Q: The target is FAD assembly factor SdhE from Alphaproteobacteria.

Target sequence: MTDASRTPGSQSIPKGAARDSRRKKVLFRCWHRGMKEMDLLLGGFADAEIDSLDEKEMQELEHLLTAHDQDLYAWMTGRKPLPQEWDGPLYRRIIAYHEKAGPAGFSK

Starting minibinder: MEELIKPMKKLLKSMGKDVNDVDVEEDEGNGPVYMFLKNSDLMARIEKADPNDDNRFKVVLGLDAKDYIELEVDKDGIPIPITDEYLDFIKRQ

In silico complex, binder last:
């Protein structure tokens, strides 16, 4: 669970609508990790996908942001096995995004 | 993490922001500290610039993830140095 109480506006947002403050905070944390590799992995995913995440995906992402960058990087690059605690649909969506993210992709 | 929160609050207060009504988020351990103002789009991140120097801190100030500046401040929240980039940013606040 995130720190704040949930609100009805926690669903994905329509294209063209103003981004809510919760997603702005998450984007800021994704891009400003202090480790360039993690900024690119998390920030790149969030730029593309943050507005389409539903409530469960947002909660999983917010939890993932509390992990240490050295661990996240080791897991995402396959240098260490991903602990079961962190293995979830949002994590797998991030991995899939980067496997498909190339020039002029067919995503979204 | 009082040593990160104090200089950050001093910086934000010098910009005219209400530092008593902020959300503070930090990773476990001695990682960076994030602050989010409730009545502003302003977001901030602070960490020590050097683990062995209690007087230099790296700060990110942003209105969103892509509209931000980076600066260093001392323990009193004073930029080192004061730059045109910083001055232009605070005019937008």
């Amino acid at each position: 669970m995130t720190d704040a109480s949930r609100t009805p506006g926690s669903q994905s947002i329509p294209k063209g609508a103003a981004r809510d403050s919760r997603r702005k905070k998450v984007l800021f944390r994704c891009w400003h990790r202090g480790m360039k590799e993690m900024d690119l992995l998390l920030g790149g995913f969030a730029d593309a996908e943050i507005d389409s995440l539903d409530e469960k995906e947002m909660q999983e992402l917010e939890h993932l942001l509390t992990a240490h960058d050295q661990d996240l990087y080791a897991w995402m690059t396959g240098r260490k096995p991903l602990p079961q605690e962190w293995d979830g649909p949002l994590y797998r969506r991030i991995i899939a995004y980067h496997e498909k993210a190339g020039p002029a992709g067919f995503s979204k | 993490m009082e040593e990160l929160i104090k200089p950050m609050k001093k910086l934000l207060k010098s910009m005219g922001k209400d530092v008593n009504d902020v959300d503070v988020e930090e990773d476990e351990g001695n990682g960076p500290v994030y602050m989010f103002l409730k009545n502003s789009d302003l977001m901030a991140r602070i960490e020590k610039a050097d683990p062995n120097d209690d007087n230099r801190f790296k700060v990110v100030l942003g209105l969103d993830a892509k509209d931000y500046i980076e600066l260093e401040v001392d323990k009193d929240g004073i930029p080192i140095p004061i730059t045109d980039e910083y001055l232009d940013f605070i005019k937008r606040q």

A: All structures and binding effects here come from computed models of the complex, not from measurements.

Q: The first step is F36I, on the binder's second strand, where the phenylalanine rests against target K25 and R29. What happens?

A: The change is predicted to weaken binding, so the starting design remains the reference. I36 reaches target K25 but not R29, and binder D23 loses its salt bridge to target K25. A broad ring probably spans the two long side chains better than isoleucine can.

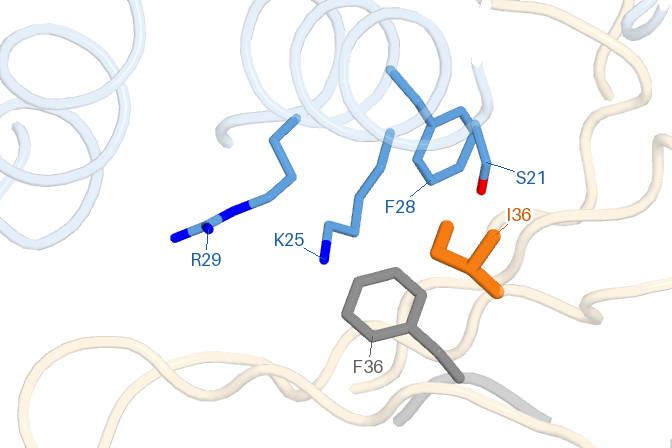
F36I is shown with the old side chain in gray, the new one in orange, and target S21, K25, F28 and R29 in blue. Dashes in these pictures mark polar contacts in a single prediction; only those that persist from model to model count as bonds in the text.

Q: What about I46A, at a third-strand position with no lasting contact with the target?

A: Predicted binding is about the same, and the change is not kept. Alanine makes no regular contact either, which likely explains the indifference.

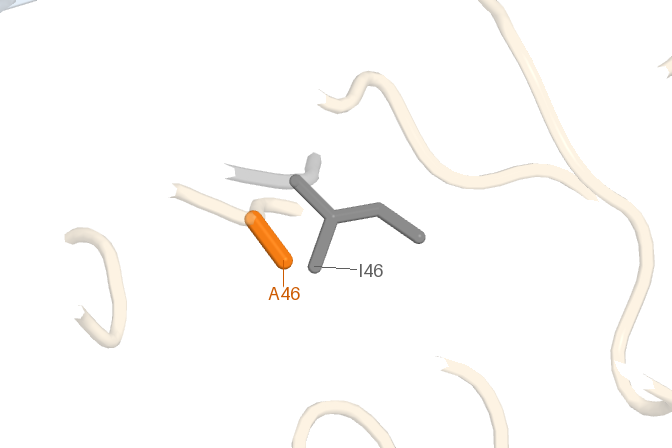
I46A is shown with no target residue near enough to draw.

Q: Next door, binder R45 lies against target H32 and hydrogen-bonds to the backbone of target H32 and R33. How does R45Q fare?

A: It is expected to bind about as well, so the reference stays. Glutamine keeps the bond to target H32 and meets target F28. Elsewhere, binder Y34 gains contact with target H32 and binder G29 bonds to target H68, while binder D27 nears the similarly charged target D69. Gains and losses may cancel.

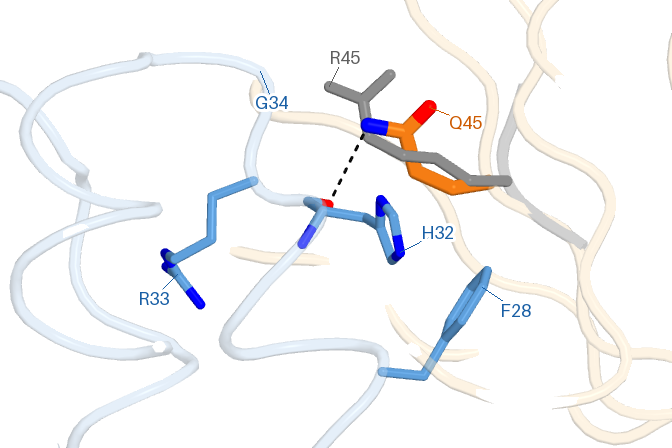
R45Q is shown beside target F28, H32, R33 and G34.

Q: Suppose F36E replaces the ring lying on target K25 and R29 with an acid?

A: That is expected to be a weaker binder. Glutamate touches target K25 but forms no salt bridge with either basic residue, and binder D23 loses its own bridge. New contacts from binder E25 and the L37 backbone apparently don't compensate. This patch seems to need its hydrocarbon surface covered more than its charge matched.

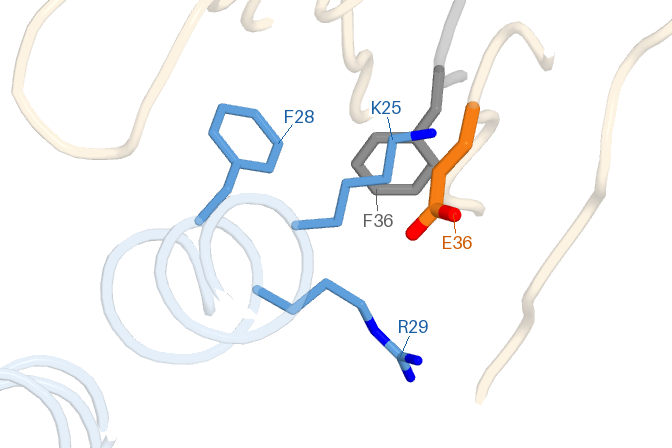
F36E is shown with target K25, F28 and R29.

Q: In a binder loop, A65 nestles against target L27 and W31, and its backbone hydrogen-bonds to target H32. What does A65L do?

A: It is predicted to weaken binding. Leucine retains only the contact with target W31, and binder K66 comes off that tryptophan. The larger side chain probably keeps the loop from seating closely.

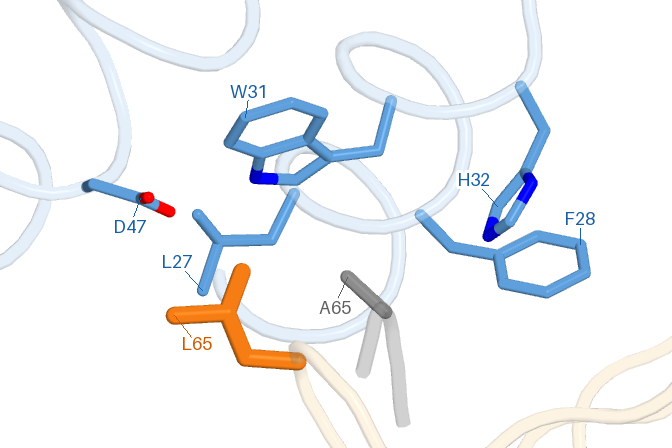
A65L is shown among target L27, F28, W31, H32 and D47.

Q: On the binder's first strand, D27 forms a salt bridge with target R29. And D27E?

A: This one is expected to be a stronger binder and becomes the reference. Glutamate switches partners, lying along target R33 and pairing with its charge, while binder E25 settles against target R29. The extra reach seems to outweigh having the acidic target D69 nearby.

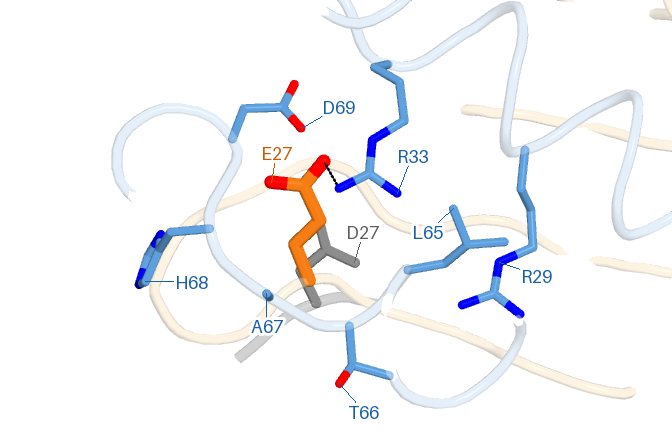
D27E is shown with target R29, R33 and L65 through D69.

Q: Binder Y34, on the second strand, now covers target F28, R29 and H32 and hydrogen-bonds to the H32 backbone. What comes of Y34S?

A: Weaker binding is predicted. Serine only grazes target R29, and binder R45 replaces E27 in leaning on target R33. Serine has a hydroxyl too, but likely lacks the reach and surface to stand in for tyrosine.

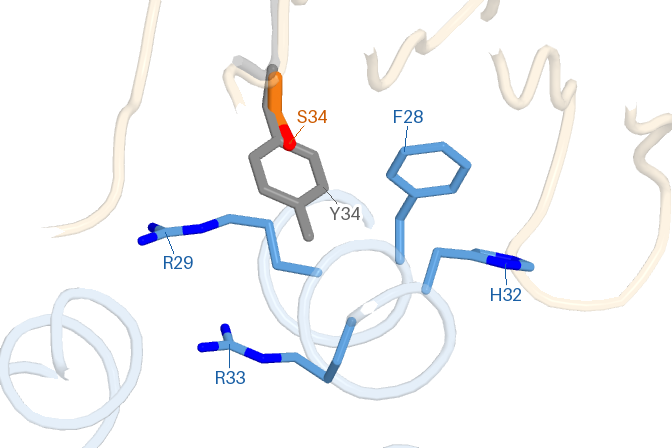
Y34S is shown with target F28, R29, H32 and R33.

Q: The next step is E27N, replacing the glutamate that pairs with target R33 and sits near target D69. What is the result?

A: The change is predicted to strengthen binding and is carried forward. Asparagine gives up the salt bridge and rests against target T66. A neutral side chain avoids repulsion from target D69, which, with the new contact, may be worth more than the lost pair.

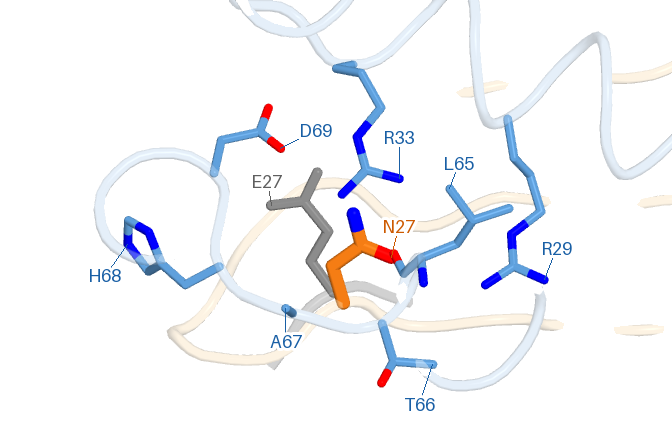
E27N is shown with target R29, R33 and L65 through D69.

Q: How about G29A, where the binder's loop glycine just brushes target H68?

A: The variant is expected to be a weaker binder. Alanine adds hardly any contact, and binder E28 trades its backbone-to-backbone hydrogen bond with target T66 for a bond to target H68. Glycine may permit the loop shape that this backbone pairing needs.

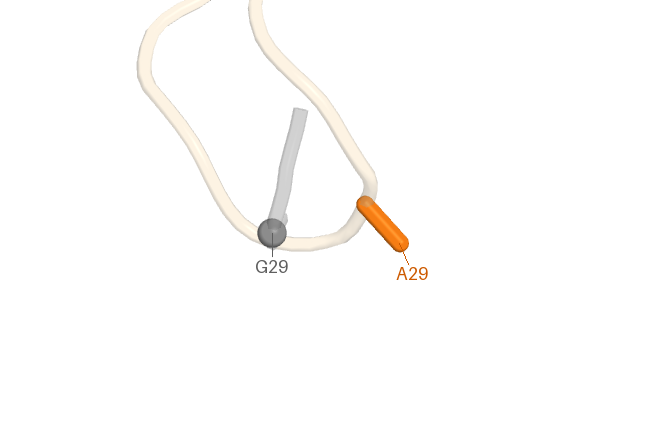
G29A is shown with the old binder overlaid on the new pose and no target residue near enough to draw.

Q: Binder F36 still lies across target K25 and R29. What does F36E do on the current reference?

A: Here it is predicted to weaken binding greatly. Again glutamate reaches only target K25, to which the binder's L37 backbone also bonds. This time binder E28 loses its backbone bond to target T66, and binder K66 loses target W31 and D47. That wider disturbance may explain the larger penalty.

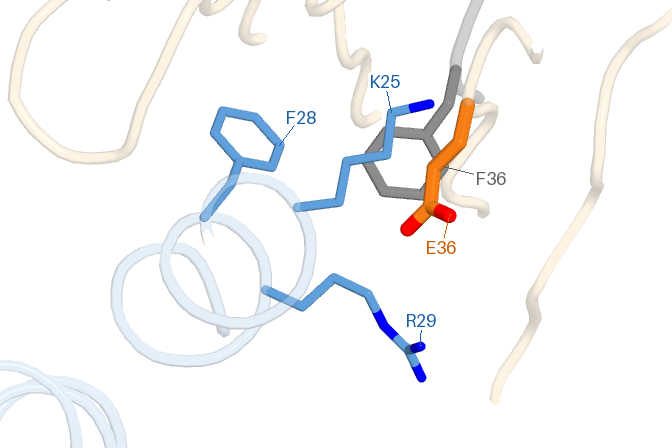
F36E is shown beside target K25, F28 and R29.

Q: A65G removes the methyl group that touches target L27 and W31, at the residue whose backbone bonds to target H32. How does that go?

A: A much weaker binder is expected. Glycine only skims target L27 and W31, and the hydrogen bond disappears, although binder E25 gains a salt bridge to target R29. Since leucine also fares poorly, alanine appears to be the size that fits.

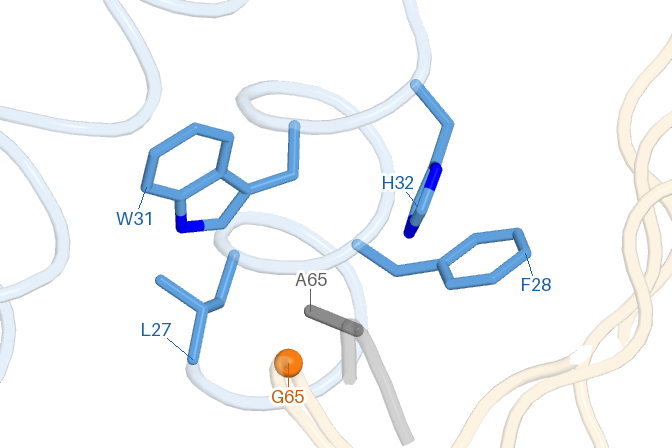
A65G is shown with target L27, F28, W31 and H32.

Q: On the binder's fourth strand, G62 makes only glancing contact with target F28. What about G62L?

A: It is predicted to weaken binding sharply. Leucine does reach target F28 and H32, and binder E25, N27 and F36 pick up contacts, but binder A65 loses its hold on target L27, W31 and H32. The added bulk probably props that loop away from the target.

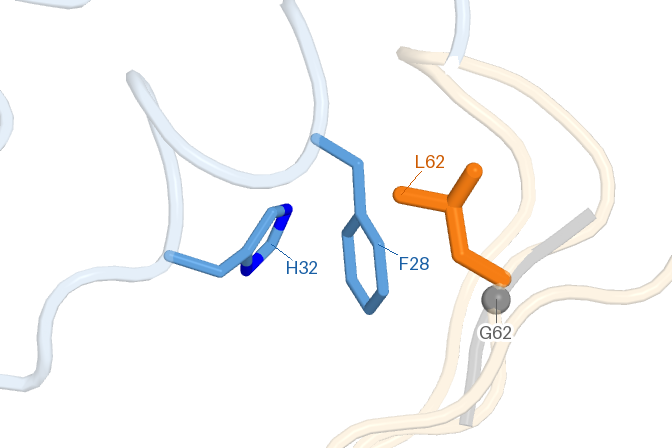
G62L is shown with target F28 and H32.

Q: In that loop, binder K66 leans on target W31 and forms a salt bridge with target D47. What follows from K66I?

A: Binding is predicted to weaken. Isoleucine holds neither partner and finds no lasting replacement. Lysine likely suits the spot because it offers both a long hydrocarbon stem for the ring and a positive tip for the acid.

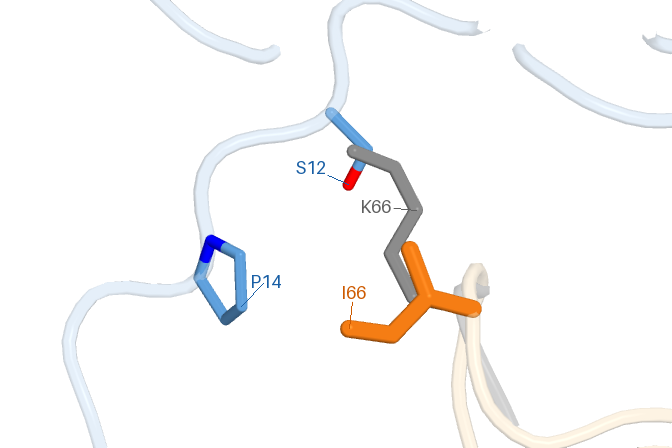
K66I is shown near target S12 and P14, with the old binder overlaid on the new pose.

Q: E2K reverses a charge in the binder's first helix, at a residue that doesn't regularly touch the target. What is the effect?

A: Predicted binding is essentially unchanged, and the reference keeps E2. Lysine doesn't engage the target either, so the charge here probably matters little to the interface.

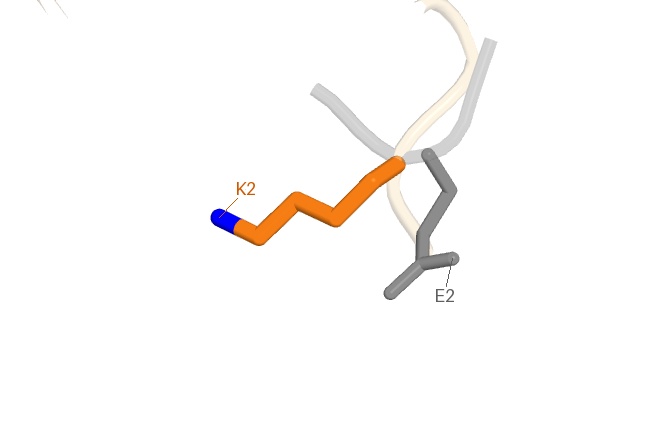
E2K is shown with no target residue in drawing range.

Q: And E47K, on the third strand, where the binder's glutamate scarcely reaches target G34?

A: That is expected to be a stronger binder, and it becomes the reference. Lysine hydrogen-bonds to the backbone of target G34, plausibly because it can donate to a carbonyl, as glutamate cannot. Binder N27 and Y34 also gain bonds to the backbone of target L65 and R29, respectively, while binder R45 loses its bond to target H32.

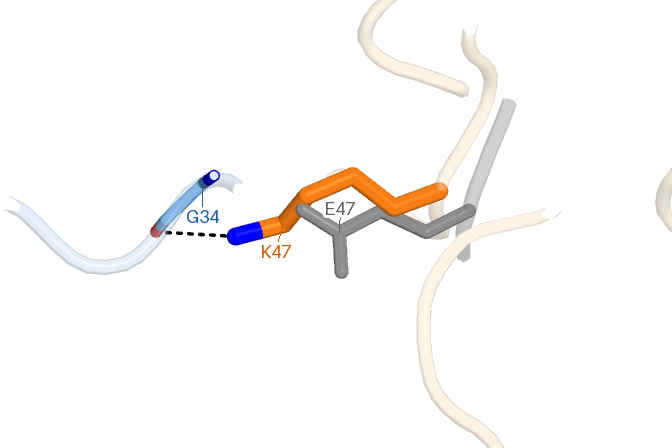
E47K is shown beside target G34.

Q: The binder's loop residue E28 pairs backbone to backbone with target T66 and touches target A67. How does E28I compare?

A: It is predicted to leave binding about level and is not adopted. Isoleucine keeps the backbone bond and contacts target T66 and W86 instead of A67, apparently an even trade.

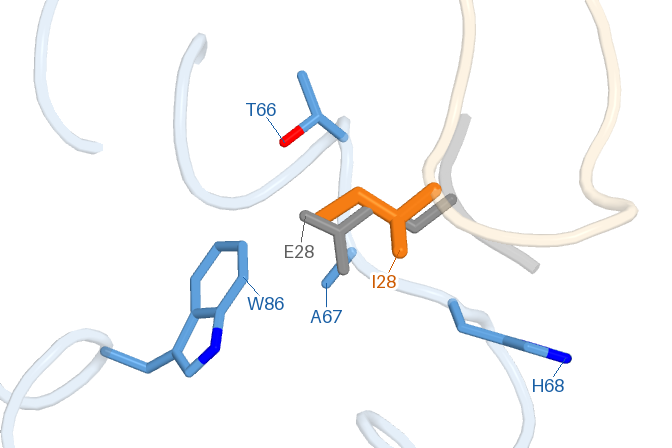
E28I is shown with target T66, A67, H68 and W86.

Q: What if that same glutamate, bonded to target T66 and touching A67, becomes aromatic through E28Y?

A: A weaker binder is expected, so E28 stays. The backbone bond survives, but tyrosine finds no close fit of its own, and binder N27 loses its contacts with target L65 and T66. The ring may be too bulky to sit here without shifting its neighbor.

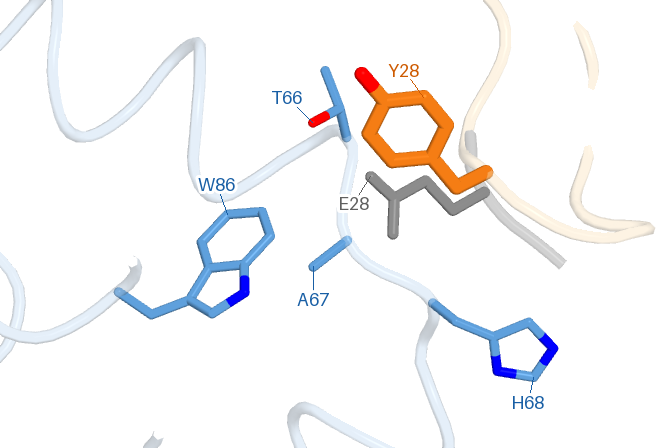
E28Y is shown with target T66, A67, H68 and W86.

Q: Which design comes out best overall?

A: It is the one carrying D27N, reached by way of glutamate, and E47K. It is expected to be a far stronger binder than the start, and its interface is predicted with confidence.

Final design: MEELIKPMKKLLKSMGKDVNDVDVEENEGNGPVYMFLKNSDLMARIKKADPNDDNRFKVVLGLDAKDYIELEVDKDGIPIPITDEYLDFIKRQ

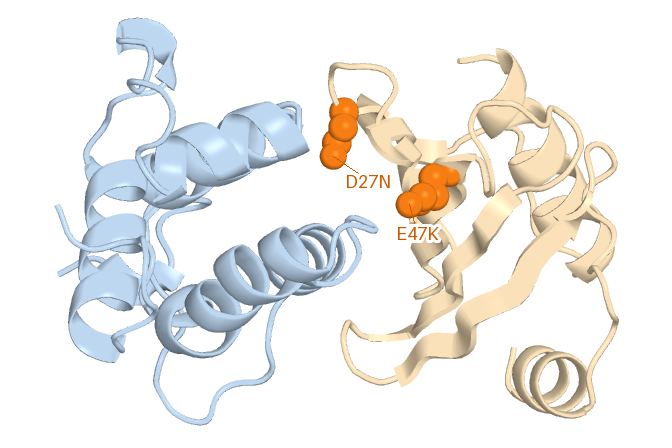
The final complex is shown with the target in pale blue, the binder in pale orange, and side chains that differ from the start as orange spheres.

Q: So what does this target want from a binder?

A: The predictions favor strands that cover target K25, F28, R29 and H32, with aromatic rings at binder positions 34 and 36. Binder M43, R45, V60 and Y68 line the same surface, and glutamine is tolerated at 45. Beside it, they favor alanine at binder 65 against target L27 and W31, and lysine at 66 to span target W31 and D47.

Around the edges, they favor hydrogen bonds to the target's backbone: a neutral asparagine at binder 27 for target L65, the main chain of binder 28 for target T66, and lysine at binder 47 for target G34. On the binder, they argue against removing either ring, growing or shrinking A65, swapping K66 for isoleucine, putting tyrosine at 28, or enlarging G29 or G62, where new contacts come at the cost of existing ones.